# Mutating an Antibody Fv Against a Thioesterase Domain Protein

The surface covered by this binder was a patch of β-strands bordered by flexible loops, with greasy, polar and charged side chains close together. It belonged to the thioesterase domain-containing protein of the alga Lotharella globosa, and the binder was an antibody Fv, a heavy and a light variable domain. No experiment lies behind what follows: the structures, and every effect on binding, came from a structure prediction model's assessment of the interface.

Target sequence: MAAVAVQDLLDPDRNTCYGCGPHNREGLRLKSYWQDDCINEGKRGEELGDGSLGSCRASFLAKPHMNGGSPEITYGGIIASIVDCHGINTARAFITRSQGLVLGESSGSAPQIWCVTKSLRVDYRRPTPVGIPIELTARVTKTEKKNRIIHVKIKVESVDSKGNRKHTATGFVTAVRIKPRISKL

Starting binder sequence: VH: EVQLVQSGAEVKKPGESLKISCKGSGYVFTKVLIGWVRQMPGEGLEWLGIIHPGNSETKYSPSFQGQVTISVDKSINTAYLHWSSLKASDTAMYFCARAISLVSRSGRIGWVLHPWGQGTLVTVSS VL: EIQMTQSPSTLSASVGDRVTITCRASQSIDDGLAWYQQKPGKAPKLLIYKASSLVSGVPSRFSASGSGTEFTLTISGLQPDDFATYYCQQSYRRTIAFGQGTKVEIK

A model of the two together, with the target as the first chain:
Amino acid sequence: MAAVAVQDLLDPDRNTCYGCGPHNREGLRLKSYWQDDCINEGKRGEELGDGSLGSCRASFLAKPHMNGGSPEITYGGIIASIVDCHGINTARAFITRSQGLVLGESSGSAPQIWCVTKSLRVDYRRPTPVGIPIELTARVTKTEKKNRIIHVKIKVESVDSKGNRKHTATGFVTAVRIKPRISKL
Amino acid sequence: EVQLVQSGAEVKKPGESLKISCKGSGYVFTKVLIGWVRQMPGEGLEWLGIIHPGNSETKYSPSFQGQVTISVDKSINTAYLHWSSLKASDTAMYFCARAISLVSRSGRIGWVLHPWGQGTLVTVSS
Amino acid sequence: EIQMTQSPSTLSASVGDRVTITCRASQSIDDGLAWYQQKPGKAPKLLIYKASSLVSGVPSRFSASGSGTEFTLTISGLQPDDFATYYCQQSYRRTIAFGQGTKVEIK
């Protein structure tokens, strides 16, 4: 049975994001998965003070048309887009998990947690090749105001067919939890 | 420090019942799965099953389905492996371990075992 | 059912050697593979998870690679503490299956 992506916890008719909306046929449809990261507890210096441990993982394959003017190199804006969405969904997963809910096992009635990006920063280190998997690993690094503001750090790596990794970018997302407006046509 | 401490060695006769324990400390017991692994003398590692301590949901290896019962008492942070009627072929070292949920690149859930308890030697002989 | 096959079953080596242990899965498991070390009378110890991620505190002479069906564990500059039995384990699709083990012995 496949894991449930964080993006799939939202109503798909409402989650139409270009970067990660599950049913947006014109979009990137990024999927982020929460996983336990308690193997190296307390040893990375980035651990949260409340004892919550975990990370989100996403994989993305850049198609040839997503190039940055060199056919082999992924457009930096694509990298920023998947970093942004992965960061936001990491924040949503963290909030859901901090409420004691199980992630990744089923798509039952999950709370509808909405976040927006307050800031996005991407530090590019190396070109990210088109046509090989791009892995994003994200962790919450700081929370403020009872989880209303969540800071997320994202490592971007390219992964070749033998599993060798190159760190190509680092992302920083500040997410703010919002109460979505109920609107009528 | 995360620790799993298992109950002591057991010497039993065929047909007797047995329940061995695994007590977790240093972490939130209900947030992390517990797995059980058997190692027969001189042999490799065999997975028996896994339990979610928060809701007692279990999954057994097909080879061991119906042969053992895995349970938990979350009020004392303890998991159990239970036989209702031991056989001589149950003689082995039994380990518990935290089962850490990881998601593969293709979105599949898998488990790795860390840390492990010290093991409980169970000897069943006439 | 995913079967894991290790090779070799036994490996004789000297201190300082570079040794490589291979693990093959009967079907693709992506990067869902772990490596364990076990010394006689002791519990196994996790060395590698997600095919190539080193557990904190494991010496850097241990490395691993692979994806899909073929995986390797490499020890560069074998030390006396490394003589042990090594197991691979698939961590894919809510099951656990171990390889049969590779015993690394002193030559």
């Amino acid at each position: 049975m496949a894991a449930v992506a964080v993006q799939d916890l939202l109503d798909p008719d409402r989650n139409t994001c270009y970067g990660c909306g599950p049913h947006n046929r014109e979009g990137l449809r990024l999927k982020s998965y929460w996983q336990d990261d308690c193997i190296n507890e307390g040893k990375r210096g980035e651990e949260l003070g409340d004892g919550s441990l975990g990370s989100c993982r996403a994989s993305f394959l850049a198609k040839p048309h997503m190039n940055g003017g060199s056919p082999e190199i992924t457009y930096g804006g694509i990298i920023a887009s998947i970093v942004d969405c992965h960061g936001i969904n990491t924040a949503r997963a963290f909030i859901t998990r901090s409420q004691g809910l199980v992630l990744g096992e089923s798509s039952g009635s999950a709370p509808q947690i909405w976040c927006v990006t307050k800031s996005l920063r991407v530090d590019y280190r190396r070109p990210t090749p088109v046509g090989i998997p791009i892995e994003l690993t994200a962790r919450v690094t700081k929370t403020e105001k009872k989880n209303r503001i969540i800071h997320v750090k994202i490592k971007v790596e390219s992964v070749d067919s033998k599993g060798n990794r190159k760190h190509t970018a680092t992302g920083f997302v500040t997410a703010v939890r919002i109460k979505p407006r109920i609107s009528k046509l | 420090e995360v620790q799993l401490v298992q109950s002591g060695a057991e010497v039993k006769k065929p047909g007797e019942s047995l329940k061995i324990s695994c007590k977790g400390s240093g972490y939130v017991f209900t947030k992390v799965l517990i797995g059980w692994v058997r190692q027969m003398p001189g042999e490799g590692l065999e997975w028996l099953g896994i339990i979610h301590p928060g809701n007692s949901e279990t999954k057994y290896s097909p080879s061991f389905q119906g042969q053992v019962t895995i349970s938990v008492d979350k009020s004392i942070n303890t998991a159990y492996l239970h036989w209702s009627s031991l056989k001589a072929s149950d003689t082995a070292m039994y380990f518990c371990a935290r089962a850490i949920s990881l998601v593969s690149r293709s979105g599949r859930i898998g488990w790795v075992l860390h840390p492990w308890g010290q093991g409980t030697l169970v000897t069943v002989s006439s | 059912e995913i079967q894991m096959t290790q090779s070799p079953s036994t490996l004789s080596a000297s201190v300082g050697d570079r040794v490589t242990i291979t693990c093959r899965a009967s079907q693709s498991i992506d990067d869902g593979l772990a490596w364990y070390q076990q010394k006689p009378g002791k519990a196994p110890k996790l060395l590698i998870y997600k095919a190539s991620s080193l557990v904190s505190g494991v010496p850097s002479r241990f490395s691993a690679s692979g994806s899909g069906t073929e995986f390797t564990l490499t020890i560069s500059g074998l030390q006396p503490d490394d003589f042990a039995t090594y197991y691979c384990q698939q961590s894919y699709r809510r099951t656990i299956a171990f390889g049969q083990g590779t015993k690394v012995e002193i030559k």

Residues are numbered straight along each chain, not by an antibody scheme. In the starting model, the long third heavy-chain loop (CDR-H3) did much of the work. Heavy Arg98 formed a salt bridge with target Glu41, heavy Val103 lay against target Tyr33 and Gln35, and heavy Arg105 paired with target Glu135. The light chain held the target loop around Ile39 and Asn40, and reached target Arg57, Arg165 and Glu105 through charged side chains. Each mutant below was compared with the parent sequence, meaning the best design up to that point.

## 1. Light tyrosine 49 to leucine

If tyrosine 49 to leucine was engineered into the light chain, the target was predicted to find the binder a far looser partner. The parent sequence was kept. Light Tyr49, a framework residue, had packed on target Ile39 and hydrogen-bonded to target Asn40. The mutant's interface could not be placed reliably. Leucine is greasy but has no hydroxyl, so the loss of that polar contact probably contributed.

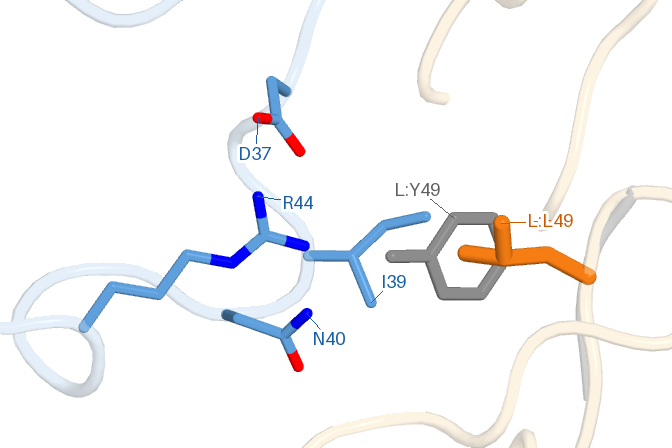
Light tyrosine 49 to leucine, laid onto the earlier design's pose, with the old side chain in gray, the new one in orange and target residues Asp37, Ile39, Asn40 and Arg44 in blue. These views use one predicted model apiece and draw its polar contacts as dashes; the text follows the consensus of the predictions, so the two can differ.

## 2. Heavy serine 101 to asparagine, heavy serine 104 to arginine, light arginine 94 to tyrosine

Relative to the parent sequence, these three mutations together were predicted to weaken the association with the target severely, and they were not carried forward. Heavy Ser101 had shared a backbone-to-backbone hydrogen bond with target Asp36, heavy Ser104 had only grazed target Arg57, and light Arg94 had formed a salt bridge with target Glu105. The model found no dependable arrangement for the mutant. Tyrosine cannot replace arginine's positive charge, and a new arginine near target Arg57 risks repulsion, but the blame cannot be divided among the three.

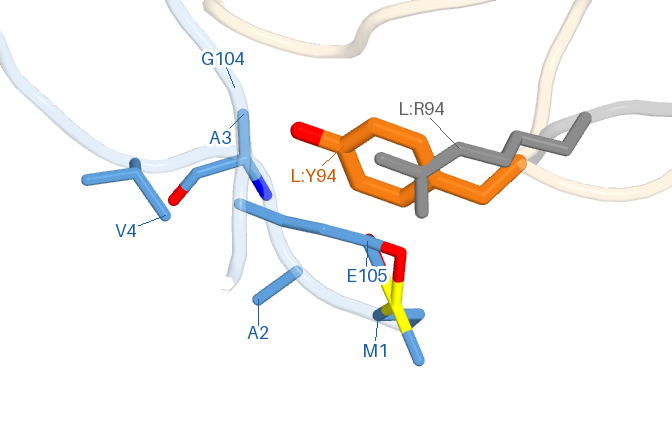
Light arginine 94 to tyrosine, shown near target residues Met1, Ala2, Ala3, Val4, Gly104 and Glu105.

## 3. Light serine 52 to tyrosine

If the light chain underwent serine 52 to tyrosine, its complex with the target was expected to form more readily, and this mutant became the new parent sequence. Light Ser52, in CDR-L2, had made only marginal contact with target Arg165. Tyrosine both packed on that arginine and hydrogen-bonded to it. The likely reason is that tyrosine offers a large aromatic surface as well as a hydroxyl. Elsewhere, heavy Leu102 and Val112 now packed on target Ile39, and heavy Arg105 on target Ser59.

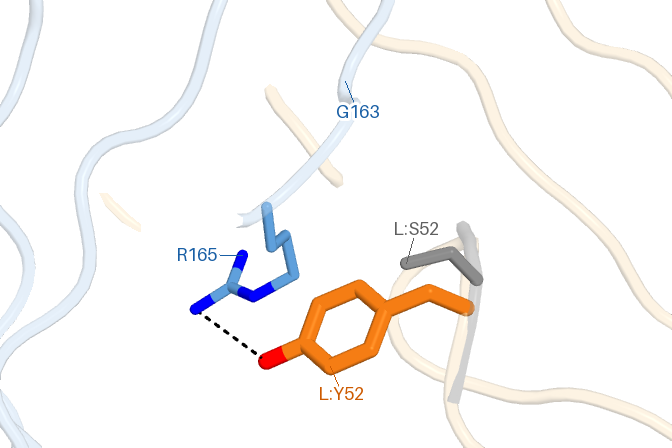
Light serine 52 to tyrosine, shown beside target residues Gly163 and Arg165.

## 4. Heavy arginine 98 to phenylalanine

With arginine 98 to phenylalanine in the heavy chain, the predicted hold of the binder on the target loosened drastically, so the parent sequence stayed. In CDR-H3, the Arg98 side chain had hydrogen-bonded to the backbone of target Cys38 and formed a salt bridge with target Glu41. Phenylalanine settled into no lasting contact. Having no charge, it could not answer the glutamate, which plausibly explains much of the loss. Light-chain contacts with target Lys43 and Lys162 also disappeared.

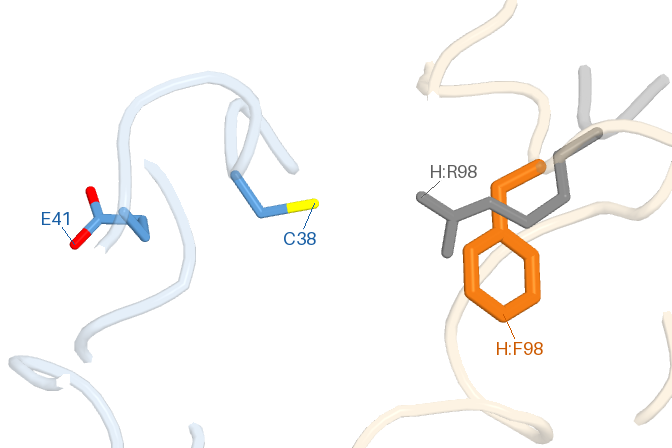
Heavy arginine 98 to phenylalanine, shown beside target residues Cys38 and Glu41.

## 5. Light aspartate 31 to glutamate

The modeled complex suggested that light aspartate 31 to glutamate, versus the parent sequence, loosened binding to the target, and it was set aside. This CDR-L1 residue kept its negative charge, its salt bridge with target Arg57 and its uncomfortable closeness to target Glu135. What vanished was heavy-chain packing, by Leu102 on target Ile39 and by Arg105 on target Ser59. Glutamate's extra length may have shifted the fit, though the contacts do not prove it.

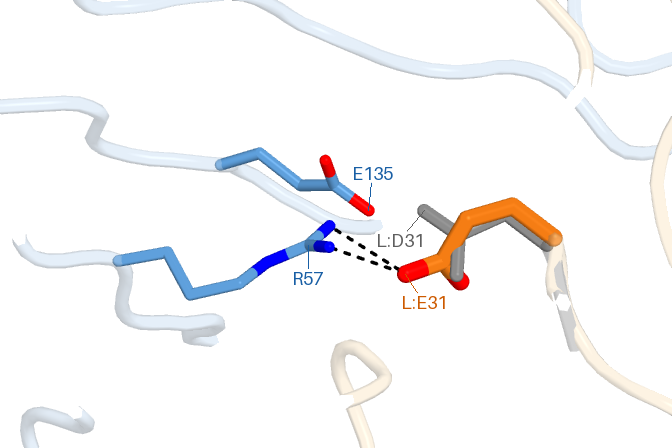
Light aspartate 31 to glutamate, shown between target residues Arg57 and Glu135.

## 6. Heavy arginine 105 to phenylalanine

If arginine 105 to phenylalanine was engineered into the heavy chain, the target was predicted to find the binder an essentially unchanged partner. The parent sequence was retained. Arg105, in CDR-H3, had packed on target Ser59 and Glu135 and formed a salt bridge with the latter. Phenylalanine kept the packing but not the salt bridge. Target arginines also lie nearby, so giving up a positive charge here may have cost little overall.

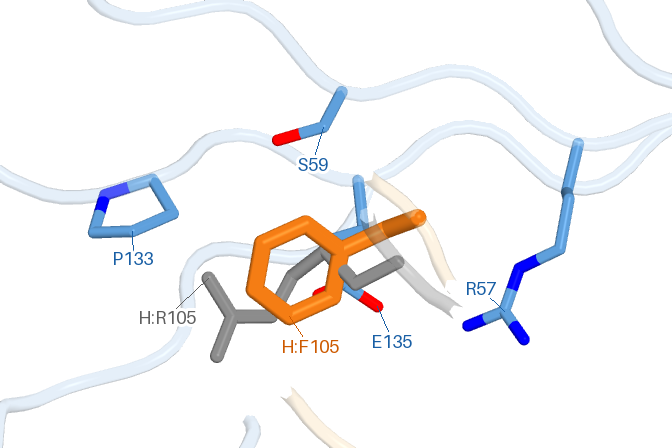
Heavy arginine 105 to phenylalanine, shown among target residues Arg57, Ser59, Pro133 and Glu135.

## 7. Light serine 56 to histidine

Relative to the parent sequence, light serine 56 to histidine was predicted to strengthen the association with the target, and it was carried forward. Both residues, in CDR-L2, packed on target Asn40 and Lys43 and used their backbone to hydrogen-bond with Asn40. Serine had an additional hydrogen bond to Asn40 that histidine lacked. The listed contacts therefore do not account for the gain.

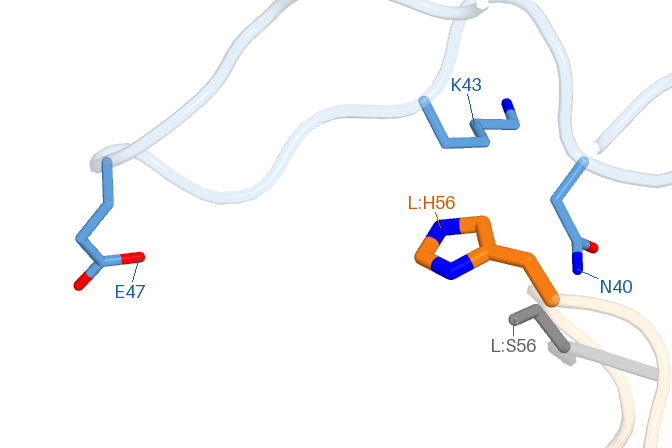
Light serine 56 to histidine, shown beside target residues Asn40, Lys43 and Glu47.

## 8. Heavy lysine 31 to isoleucine, heavy isoleucine 109 to proline, light tyrosine 52 to serine

If the binder underwent these three mutations, its complex with the target was expected to form far less readily, and the parent sequence stood. Heavy Lys31, in CDR-H1, had no lasting contact to lose. Heavy Ile109 had packed on target Ala3 and Glu105, and light Tyr52 had gripped target Arg165. No trustworthy pose emerged. Returning position 52 to small serine removed an aromatic contact, a probable contributor, but the proline could matter equally.

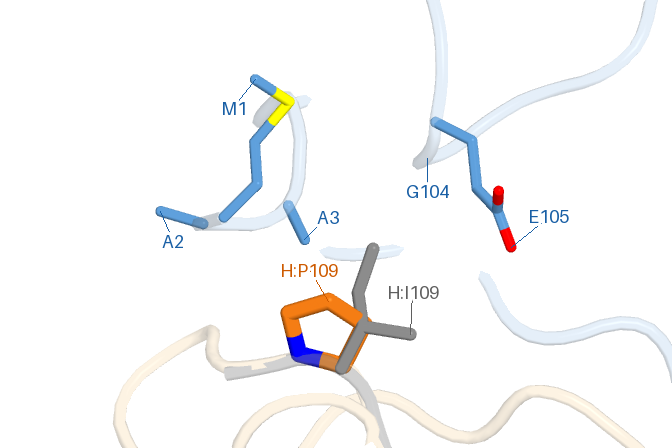
Heavy isoleucine 109 to proline, laid onto the earlier design's pose near target residues Met1, Ala2, Ala3, Gly104 and Glu105.

## 9. Heavy isoleucine 100 to valine, heavy serine 104 to proline, heavy isoleucine 109 to tyrosine

With these three CDR-H3 mutations, the predicted hold of the binder on the target loosened greatly, and none was kept. Ile100 had packed on target Cys38 and Ile39, Ser104 had skimmed target Arg57, and Ile109 had covered target Ala3 and Glu105. The model could not settle the new interface. Proline restricts a backbone and tyrosine is much bulkier than isoleucine, so either might have disturbed the loop; the test does not separate them.

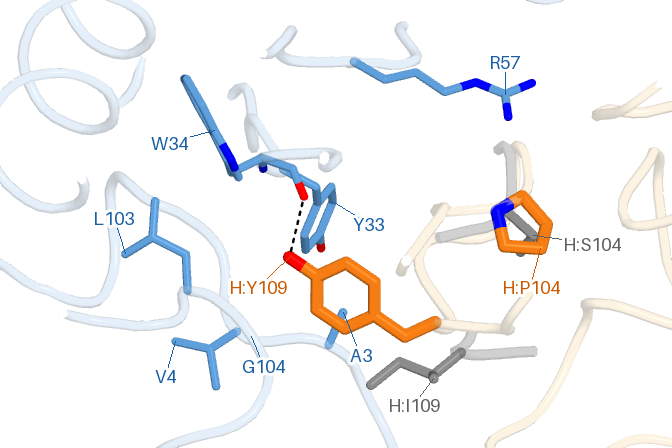
Heavy isoleucine 109 to tyrosine and serine 104 to proline, shown near target residues Ala3, Val4, Tyr33, Trp34, Arg57, Leu103 and Gly104.

## 10. Light arginine 94 to lysine

The modeled complex suggested that light arginine 94 to lysine, versus the parent sequence, tightened binding to the target, and the mutant became the new parent. In CDR-L3, lysine preserved the positive charge and the salt bridge with target Glu105. That explains why the change was tolerated, but not why it helped: the only other listed difference was a loss, of heavy Val112 packing on target Ile39.

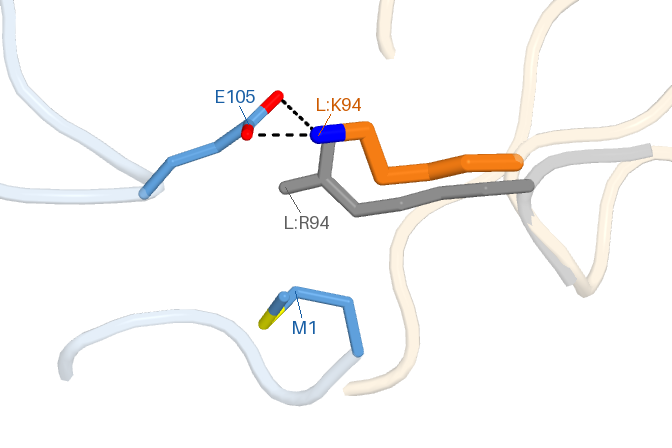
Light arginine 94 to lysine, shown beside target residues Met1 and Glu105.

## 11. Heavy arginine 105 to valine

If arginine 105 to valine was engineered into the heavy chain, the target was predicted to find the binder about as good a partner as before, so the parent sequence was unchanged. Arg105 now packed only on target Ser59, whereas valine packed on target Arg57, Ser59 and Glu135. Against this, heavy Leu102 and Val103 lost packing on target Ile39 and Gln35. These gains and losses may have roughly cancelled.

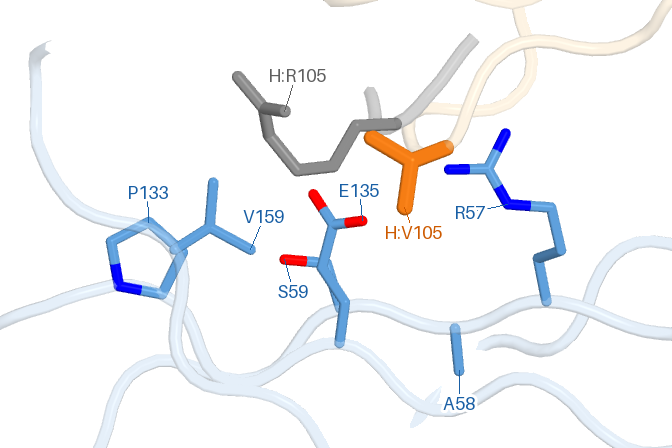
Heavy arginine 105 to valine, shown among target residues Arg57, Ala58, Ser59, Pro133, Glu135 and Val159.

## 12. Heavy serine 104 to isoleucine, heavy glycine 107 to threonine, heavy isoleucine 109 to proline

Relative to the parent sequence, these three CDR-H3 mutations were predicted to weaken the association with the target severely, and they were dropped. Gly107 and Ile109 had made backbone-to-backbone hydrogen bonds with target Ala3 and Met1, and Ser104 had lightly touched target Arg57. The model lost confidence in the whole arrangement. Proline lacks the backbone hydrogen other residues carry, which may have hurt at 109, but no single mutation can be held responsible.

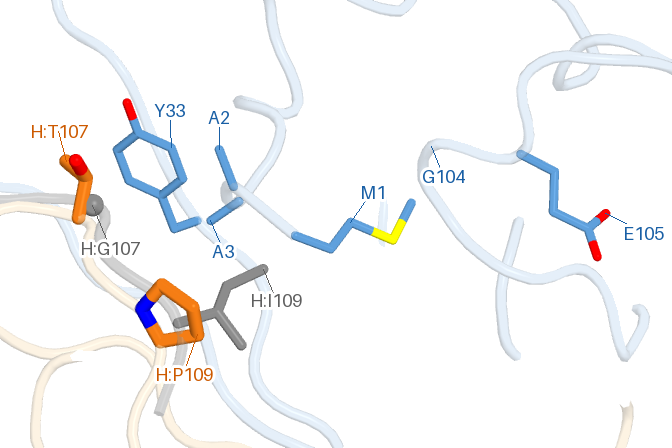
Heavy isoleucine 109 to proline and glycine 107 to threonine, shown near target residues Met1, Ala2, Ala3, Tyr33, Gly104 and Glu105.

## 13. Light aspartate 31 to glutamate, in the newer parent

If the light chain underwent aspartate 31 to glutamate in this later background, its complex with the target was expected to form far less readily. The parent sequence remained. Once more the salt bridge with target Arg57 survived, as did the nearby like charge of target Glu135. Heavy Leu102 and Val103 lost packing on target Ile39 and Gln35, and a light-chain backbone bond to target Lys162 was gone. The longer side chain may again have upset its surroundings.

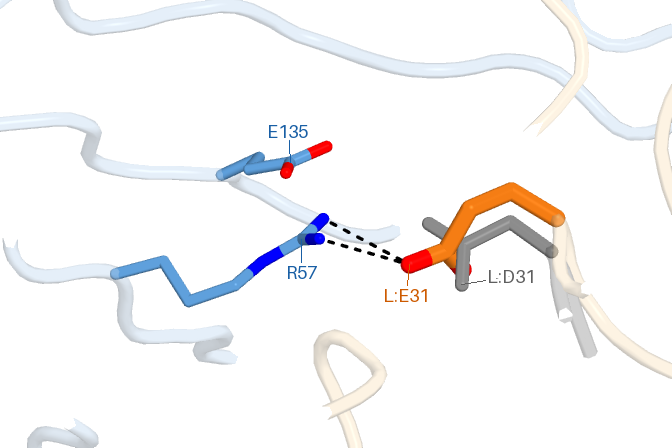
Light aspartate 31 to glutamate in the later parent, shown between target residues Arg57 and Glu135.

## 14. Heavy arginine 105 to valine, light aspartate 31 to glutamate, light lysine 50 to phenylalanine

With these three mutations together, the predicted hold of the binder on the target tightened, and the mutant became the parent sequence. Valine 105 packed on target Arg57, Ala58, Ser59 and Glu135. Glutamate 31 kept its salt bridge with target Arg57 and now packed on it too. In CDR-L2, Lys50 had sat near the like charge of Arg57, while phenylalanine packed on that arginine and on target Gln35. Removing this repulsion is a plausible benefit, but phenylalanine 50 was never tested alone, so the gain belongs to the combination.

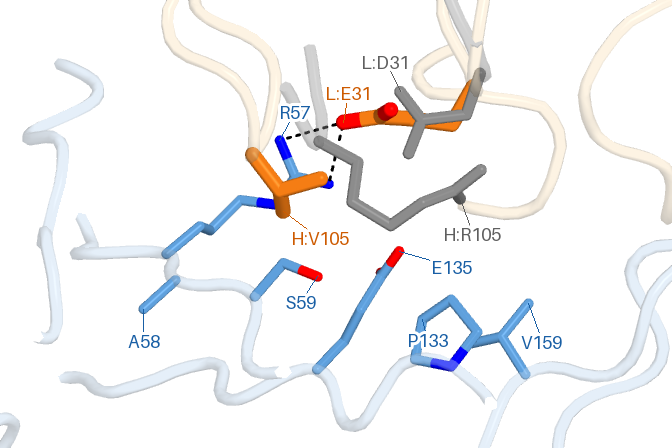
Heavy arginine 105 to valine and light aspartate 31 to glutamate, shown among target residues Arg57, Ala58, Ser59, Pro133, Glu135 and Val159.

## 15. Light histidine 56 to serine

The modeled complex suggested that light histidine 56 to serine, versus the parent sequence, did not noticeably change binding to the target, and the parent was kept. Both side chains packed on target Asn40 and Lys43, with the same backbone hydrogen bond to Asn40. That matching set of contacts fits the result. Histidine's earlier advantage seems to have depended on the rest of the sequence.

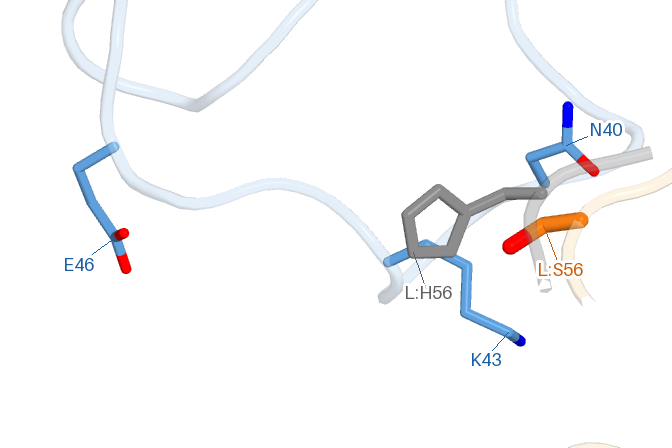
Light histidine 56 to serine, shown beside target residues Asn40, Lys43 and Glu46.

## The best design

The overall best was mutant 14, predicted to bind far better than the starting design. It carried valine at heavy 105 and, in the light chain, glutamate 31, phenylalanine 50, tyrosine 52, histidine 56 and lysine 94.

Final binder sequence: VH: EVQLVQSGAEVKKPGESLKISCKGSGYVFTKVLIGWVRQMPGEGLEWLGIIHPGNSETKYSPSFQGQVTISVDKSINTAYLHWSSLKASDTAMYFCARAISLVSVSGRIGWVLHPWGQGTLVTVSS VL: EIQMTQSPSTLSASVGDRVTITCRASQSIDEGLAWYQQKPGKAPKLLIYFAYSLVHGVPSRFSASGSGTEFTLTISGLQPDDFATYYCQQSYRKTIAFGQGTKVEIK

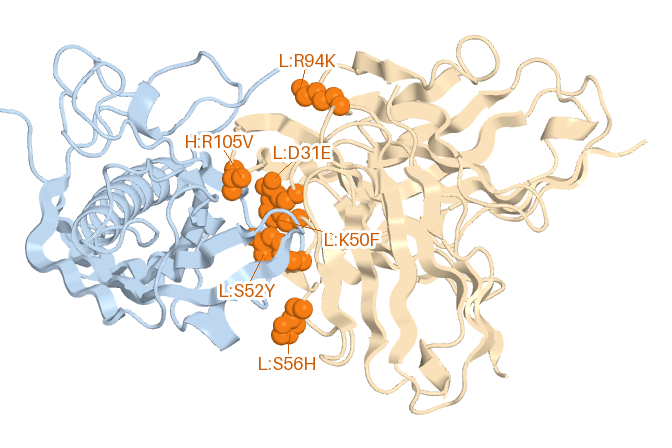
The whole final complex, with the target in pale blue, the binder in pale orange and the side chains that differ from the start as orange spheres.

## What this target wants from a binder

The predictions favor a positive charge at heavy 98, facing target Glu41, and at light 94, facing target Glu105, where lysine did better than arginine. They favor tyrosine at light 49, against target Ile39 and Asn40, and at light 52, against target Arg165. Heavy 105 appeared permissive: arginine, phenylalanine and valine scored alike when exchanged singly. Light 56 accepted serine or histidine, with the preference varying by background.

Around target Arg57, a negative charge at light 31 suits the site. Aspartate was the safer choice when that position changed alone, and glutamate succeeded only alongside valine 105 and phenylalanine 50. An aromatic residue at light 50 looks promising but remains unisolated.

The predictions argue against trading the arginine at heavy 98 for a greasy residue, or tyrosine 49 for leucine. They also advise caution in CDR-H3 from 100 to 109, where every multiple mutation that altered serine 104 or isoleucine 109 failed, though the culprit within each set is unknown.